User: How does this nanobody sit on its target, a stefin-C-like protein from Cebidichthys violaceus?

Target: MTSQLTSTDLVTMAGAEGWSDTMDANQEIQTICDQEKPQVQTMTGANYVDFKAVKYRNKSVRGGQNLIIKVFVGEDDYIHLSLYEPFDGKVQIRGVKQKRTKEDELTPFPN

Starting design: DVQLQASGGGSVQAGGSLRLSCVASQNIFFYGYSGWYRQVPGSQRERVALIDEGYIYYAGSVEGRFTISRDNAKNSIYLQMNNLKPEDSAVYYCRAQGKKTYWGQGTQVTVSS

Backbone model:
Amino acid sequence: MTSQLTSTDLVTMAGAEGWSDTMDANQEIQTICDQEKPQVQTMTGANYVDFKAVKYRNKSVRGGQNLIIKVFVGEDDYIHLSLYEPFDGKVQIRGVKQKRTKEDELTPFPN
Amino acid sequence: DVQLQASGGGSVQAGGSLRLSCVASQNIFFYGYSGWYRQVPGSQRERVALIDEGYIYYAGSVEGRFTISRDNAKNSIYLQMNNLKPEDSAVYYCRAQGKKTYWGQGTQVTVSS
């Protein structure tokens, strides 16, 4: 059972400690995905023809953000990327979940 | 629900200064990262300066000339822009990123030679 959130949750559960709502990907997110695509392909062993970011969530951390991104990889197939993006530095891939669906929720990766 | 209002743009000669302000209808700048982006027609919106709890980022092209600050009591963030160059001409947008993303309407900065 998830804890019940109150109307003051903006003050107590702001983005500094919590994950955003799921949002539509934008060009900023797509750029990150394009830059990381070669390493993702190495990790998964796949050769993705399509690599389109469709949805994401972020969690603000000091000097950067954690990202979970839903990426369309063709033929009704999706992957979820877990990344750390420092605002001043190199993106780090923390994990990839393969064989996701359009409807699968973007849940935080364990570990 | 939450509105961001950006202001302070205008026309200046190269070498001049401007101070942008972004005021939120609620105190949302405290709970995530926020800052300023800029966009020239035909290009992607680019990050200019970001601020979060204890950290500030500047794009390399503006570092040393621009200063971002936050005033939680006034629900505001600011961008002090010094030694402006024609390349700084753009529409400047403020952003607040927490549980949701909020954007201001933009304010035009025009720097002439």

Model: Every structure and binding effect here, however plausible, is computed rather than measured. Numbering is sequential along each chain, not an antibody scheme.

The binder's Tyr33, Leu50 and Tyr57 gather around target Phe87. Its framework Arg47 forms salt bridges with target Glu28 and Glu85, and its Tyr37 and Arg95 also engage Glu28. In CDR3, Gln97 hydrogen-bonds to target Asn58, and Lys99 pairs backbone to backbone with target Asp21.

User: What happens with Y31D and Y55N?

Model: Predicted binding is far weaker, and the mutant has no reliable pose. In the parent sequence, Tyr31 in CDR1 rests on target Ala14 and Tyr55 in CDR2 on target Gly63. Small polar side chains may cover these spots poorly, though the two effects cannot be separated.

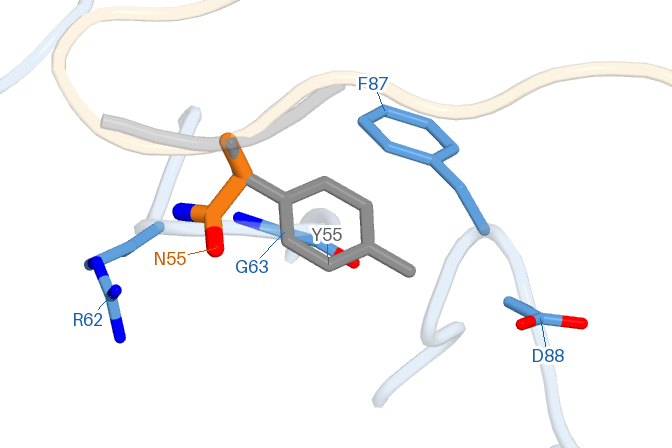
Y55N laid onto the earlier pose near target Arg62, Gly63 and Phe87, with the old side chain gray, the new one orange and the target blue. These views use one predicted model apiece and draw its polar contacts as dashes; the text counts only contacts that most of the models share.

User: And Y33W with E53G?

Model: This mutant comes out behind in the prediction. Binder Tyr33 lies against target Gln65 and Phe87, while Glu53 in CDR2 only grazes target Arg62. A larger ring or a looser loop could disturb that fit, but the mutant's placement is too uncertain to tell.

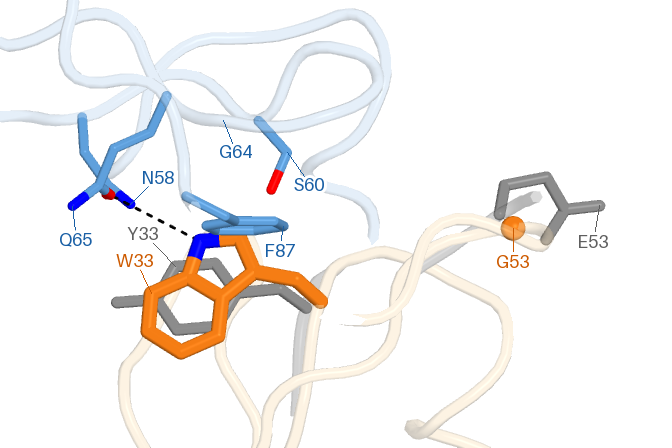
Y33W and E53G, with target Asn58, Ser60, Gln65 and Phe87.

User: What about Y31E and G98R?

Model: Computed binding goes down sharply, leaving no dependable pose. An acid again replaces the binder ring on target Ala14, a nonpolar contact that offers a charge little. Arginine may also crowd CDR3, where Gly98 just brushes target Ser20 and Asn58.

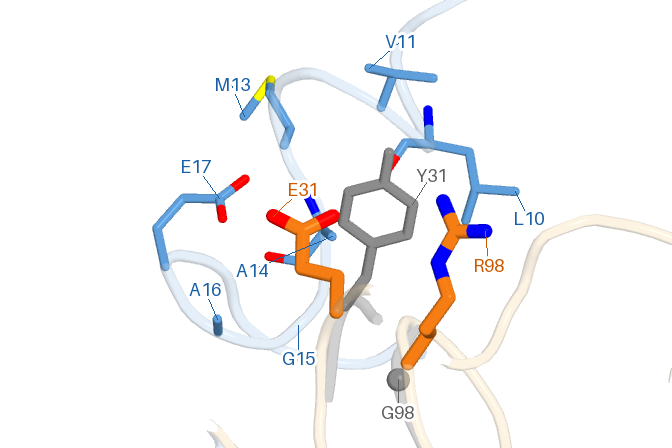
Y31E and G98R laid onto the earlier pose, near target Met13, Ala14 and Gly15.

User: How do D52Y and K100R fare?

Model: They come out ahead in the prediction, and this mutant becomes the parent sequence. In CDR2, Tyr52 packs on target Ser60, replacing the aspartate's hydrogen bond to the Gly63 backbone. In CDR3, Arg100 lies against target Met23, whereas lysine hardly reached Asp21.

The pose also shifts. Binder Tyr33 leaves target Gln65, settles on Ser60 and hydrogen-bonds with Ser60 and the Val61 backbone. Binder Tyr37 loses its bond to target Glu28, and Tyr55 leaves target Gly63. The new fit around Ser60 may outweigh these losses.

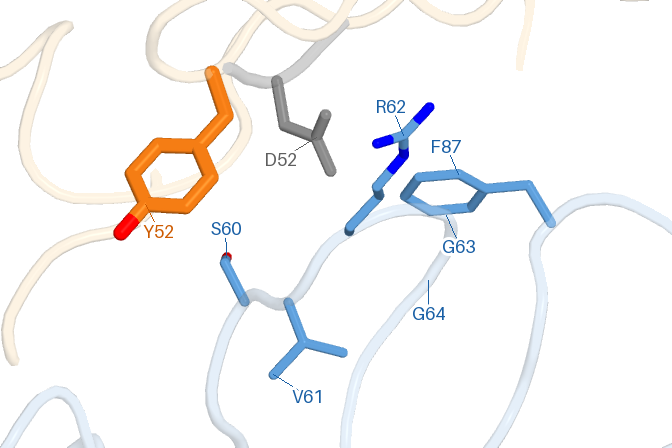
D52Y, with target Ser60, Val61, Arg62 and Gly63.

User: What do I28L and Y33R do?

Model: Predicted binding is much weaker, with no trustworthy pose. In the parent sequence, Ile28 in CDR1 touches target Met13, and Tyr33 packs on target Ser60 and Phe87 while bonding to the Val61 and Gly63 backbone. A flexible, charged arginine probably replaces that ring poorly, though leucine's different branching could contribute.

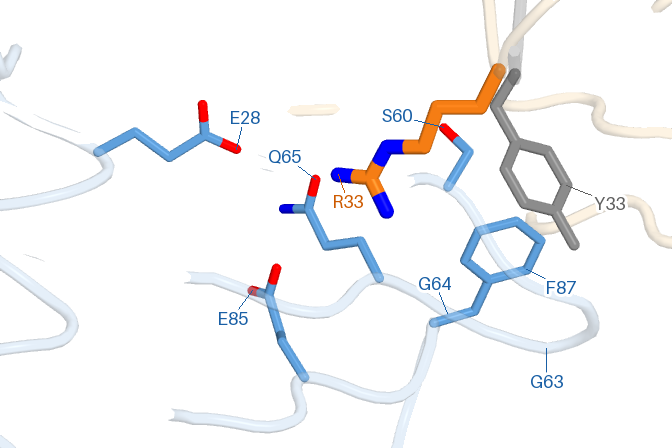
Y33R, with target Ser60, Gly63, Gly64 and Phe87.

User: Suppose Y52D is combined with Q97F?

Model: The mutant falls far behind in the prediction and cannot be placed with confidence. It gives up the binder's Tyr52 packing on target Ser60, and phenylalanine cannot reproduce Gln97's hydrogen bond to target Asn58. The starting design holds a pose with Asp52, which casts some suspicion on Phe97.

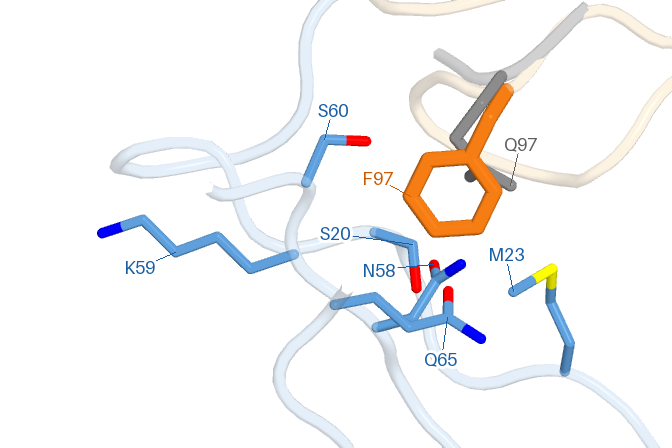
Q97F laid onto the earlier pose, near target Asn58, Lys59 and Ser60.

User: And Y55T with K99R?

Model: Computed binding is about level, so the parent sequence stays. Binder Thr55 hydrogen-bonds to target Arg62, where tyrosine packed. Arg99 keeps lysine's backbone bonds with target Met13 and Asp21, adds a salt bridge to Asp21, and reaches along Val11 to Gly15. These extra contacts bring no net gain, perhaps because losing the ring offsets them.

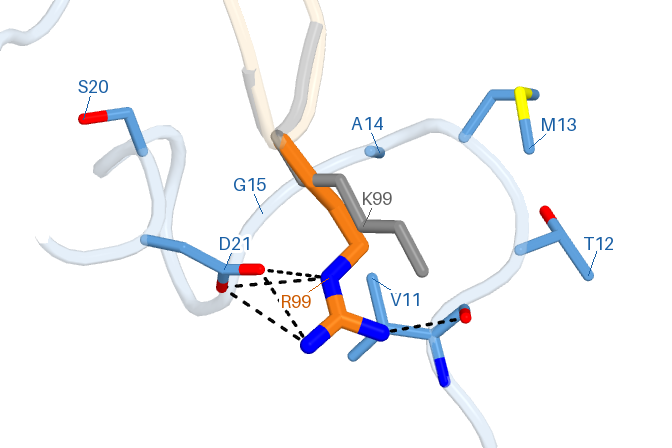
K99R, with target Val11, Thr12, Met13 and Asp21.

User: What follows from L50K and Y55P?

Model: A large drop in computed binding, and no credible pose. Lysine puts a charge where Leu50 in CDR2 makes a hydrophobic contact with target Phe87. Proline removes the binder ring on target Arg62 and restricts the loop's backbone. Either could be costly.

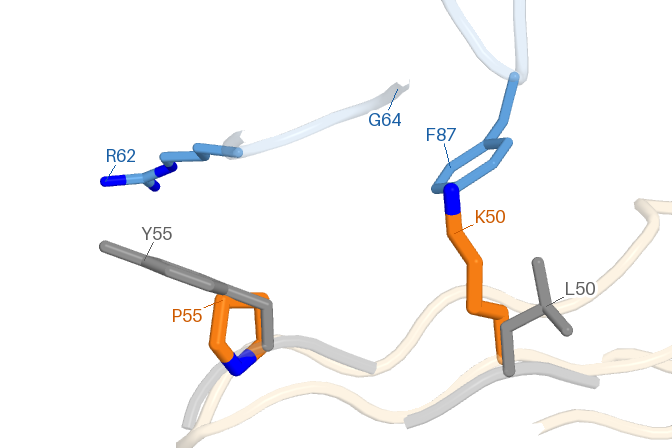
L50K and Y55P laid onto the earlier pose, with target Arg62, Gly64 and Phe87.

User: How about L50I and Y57R?

Model: Predicted binding is weaker. Binder Ile50 still packs on target Phe87, but Arg57 in CDR2 trades tyrosine's contact with that ring for a salt bridge to target Asp88. Binder Tyr55 gains target Gly63 and Phe87, and Val2 gains target Met13. An exposed charge pair may be worth less than aromatic packing, although isoleucine's shape could also matter.

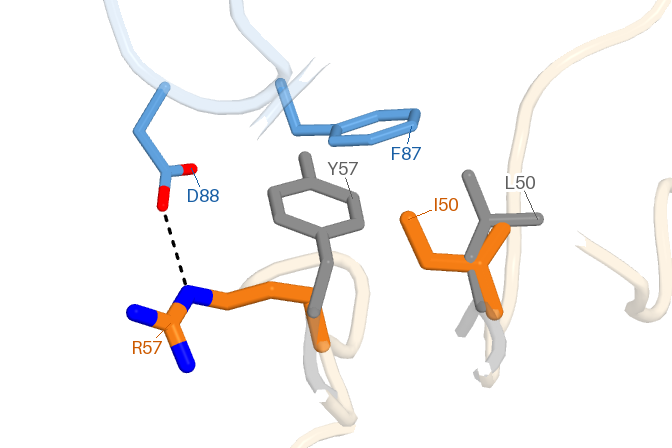
Y57R and L50I, with target Phe87 and Asp88.

User: What if Y33W is paired with K99R?

Model: Computed binding goes up, and both substitutions enter the parent sequence. Binder Trp33 keeps the contacts with target Ser60, Val61 and Phe87, and bonds to the backbone of Gly64 instead of Gly63. Arg99 again adds the salt bridge to target Asp21 and packs on Thr12 and Gly15, while binder Val2 meets target Met13.

Each substitution has appeared before without a gain, so its companion, or for Trp33 the shifted pose, seems to matter.

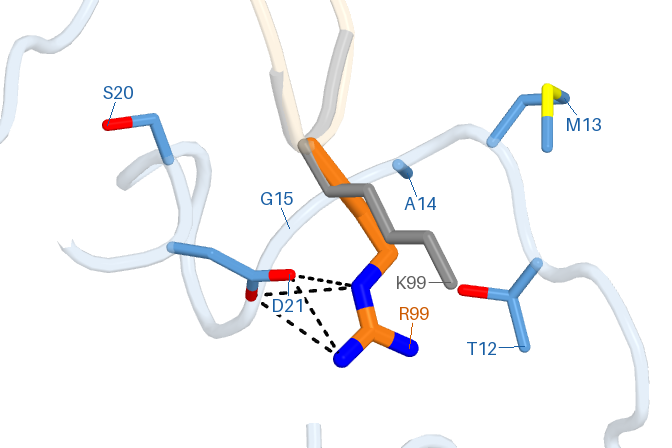
K99R, with target Thr12, Met13, Gly15 and Asp21.

User: What comes of Y55A and G98L?

Model: The mutant comes out behind in the prediction. Binder Ala55 loses the packing on target Arg62 and finds no lasting replacement. Leu98 packs on target Met13, which glycine only skimmed, and Arg99 gains a bond to the target's Thr12 backbone. However, binder Val2, Ile28 and Tyr31 all lose Met13, suggesting that leucine displaces existing contacts.

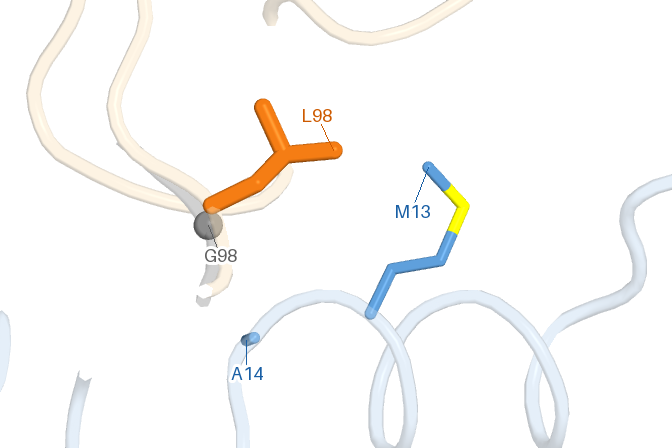
G98L, with target Met13 and Ala14.

User: And Y55W with R100K?

Model: Predicted binding is essentially unchanged, and neither substitution is kept. Binder Trp55 covers target Val61 as well as Arg62, while Lys100 loses arginine's packing on target Met23. A gain and a loss may cancel, or both may be minor.

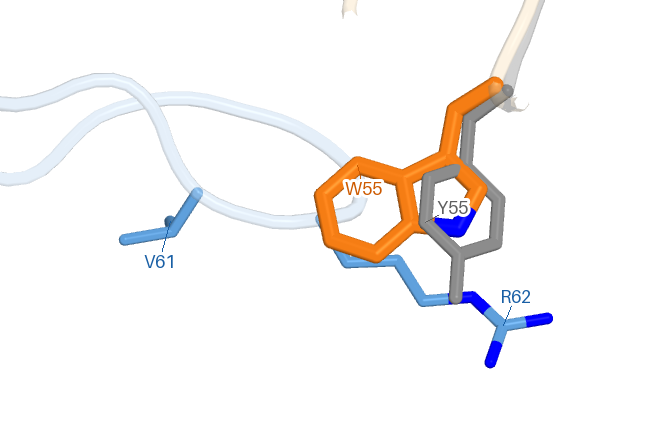
Y55W, with target Val61 and Arg62.

User: What about I28V and W33P?

Model: Computed binding goes down steeply, and no convincing pose emerges. Valine shortens the binder side chain on target Met13. Proline removes the ring on target Ser60 and Phe87 and has no backbone NH to donate. It seems the likelier cause, given the backbone bond between binder Trp33 and target Ser60.

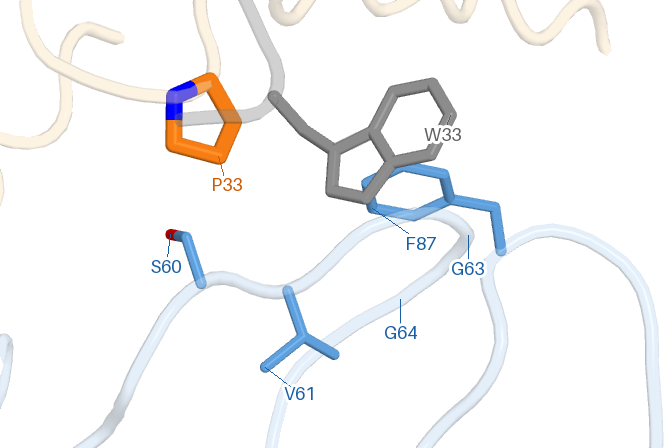
W33P, with target Ser60, Val61, Gly64 and Phe87.

User: How do Y57Q and R100L turn out?

Model: Far behind in the prediction, with the binder's position unresolved. Glutamine again takes the binder's Tyr57 ring off target Phe87. Leucine could in principle suit target Met23, Arg100's partner, but it removes a positive charge near target Asp21. Their shares of the loss are unclear.

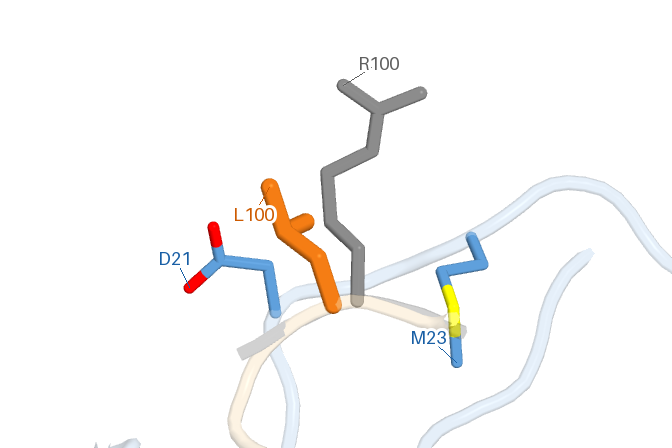
R100L laid onto the earlier pose, with target Asp21 and Met23.

User: And W33Q with T101Y?

Model: Predicted binding is far weaker. Binder Gln33 still contacts target Ser60 and Phe87 but loses the bonds to the Val61 and Gly64 backbone. In CDR3, where threonine made little contact, Tyr101 packs on target Tyr56 and hydrogen-bonds to Asn58 and Gln65.

Binder Gln97 switches from target Asn58 to Ser60, and Tyr57 gains target Asp88. In the framework, Gln44 loses its bond to target Thr31, and Arg47 comes off target Phe87. The new contacts apparently cannot compensate for the disrupted ones.

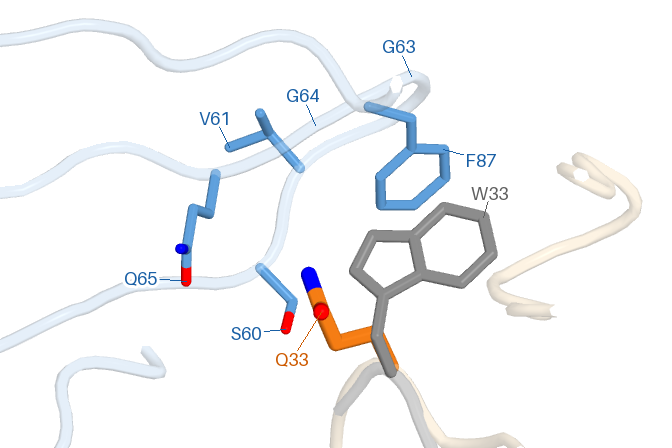
W33Q, with target Ser60, Val61, Gly64 and Phe87.

User: What do Y31I and Y55E give?

Model: Predicted binding is stronger, and both are carried forward. Binder Ile31 keeps tyrosine's packing on target Met13 and Ala14, so a ring appears unnecessary there. Glu55 still lies against target Arg62 and adds a hydrogen bond to the Gly63 backbone, while binder Trp33 gains packing on Gly63. The acid may suit the nearby arginine, although no salt bridge appears, and neither substitution can take sole credit.

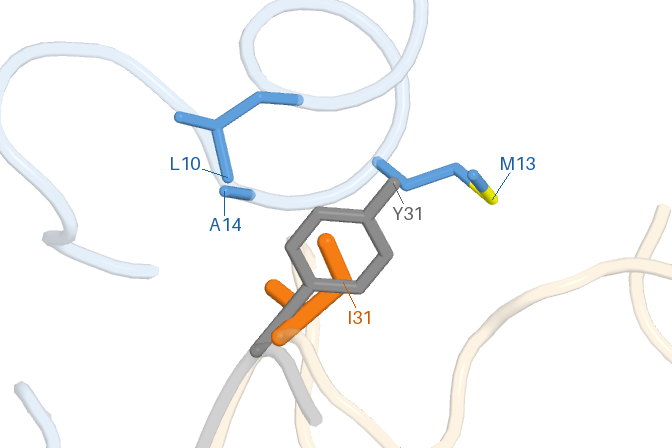
Y31I, with target Leu10, Met13 and Ala14.

User: Which design is best overall?

Model: That mutant, which carries Y31I, Y33W, D52Y, Y55E, K99R and K100R. It comes out far ahead of the starting design in the prediction, with moderate confidence in its interface.

Final design: DVQLQASGGGSVQAGGSLRLSCVASQNIFFIGWSGWYRQVPGSQRERVALIYEGEIYYAGSVEGRFTISRDNAKNSIYLQMNNLKPEDSAVYYCRAQGRRTYWGQGTQVTVSS

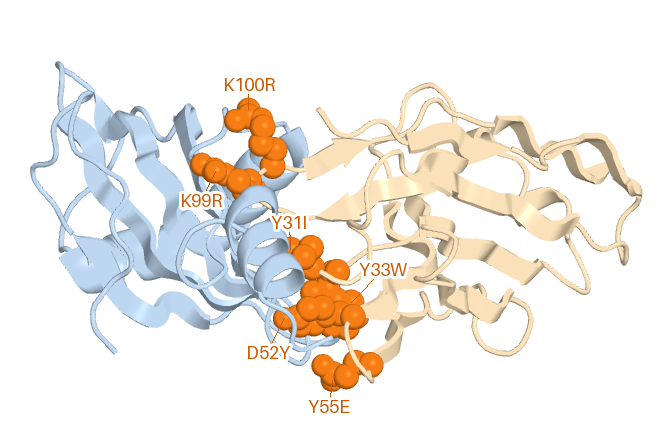
The whole final complex, with the target pale blue, the binder pale orange and side chains that differ from the start as orange spheres.

User: So what does this target want from a binder?

Model: The predictions favor hydrophobic cover for target Phe87 from binder Trp33, Leu50 and Tyr57, with aromatic rings at binder positions 33 and 52 against target Ser60. Target Met13 and Ala14 suit nonpolar neighbors such as binder Ile28 and Ile31, with glycine at 98 leaving them room.

Among polar contacts, they favor binder Arg99 at target Asp21, Arg47 at target Glu28 and Glu85, and Gln97 at target Asn58. Binder Arg100 adds packing on target Met23. Position 55 is more permissive, taking glutamate, threonine or an aromatic residue in contact with target Arg62.

Since substitutions come in pairs, the cautions are inferences: avoid acids at binder position 31, nonaromatic residues at 33 and 57, lysine at 50, proline at 55 and bulk at 98. New contacts tend to disappoint in the predictions when they cost established packing.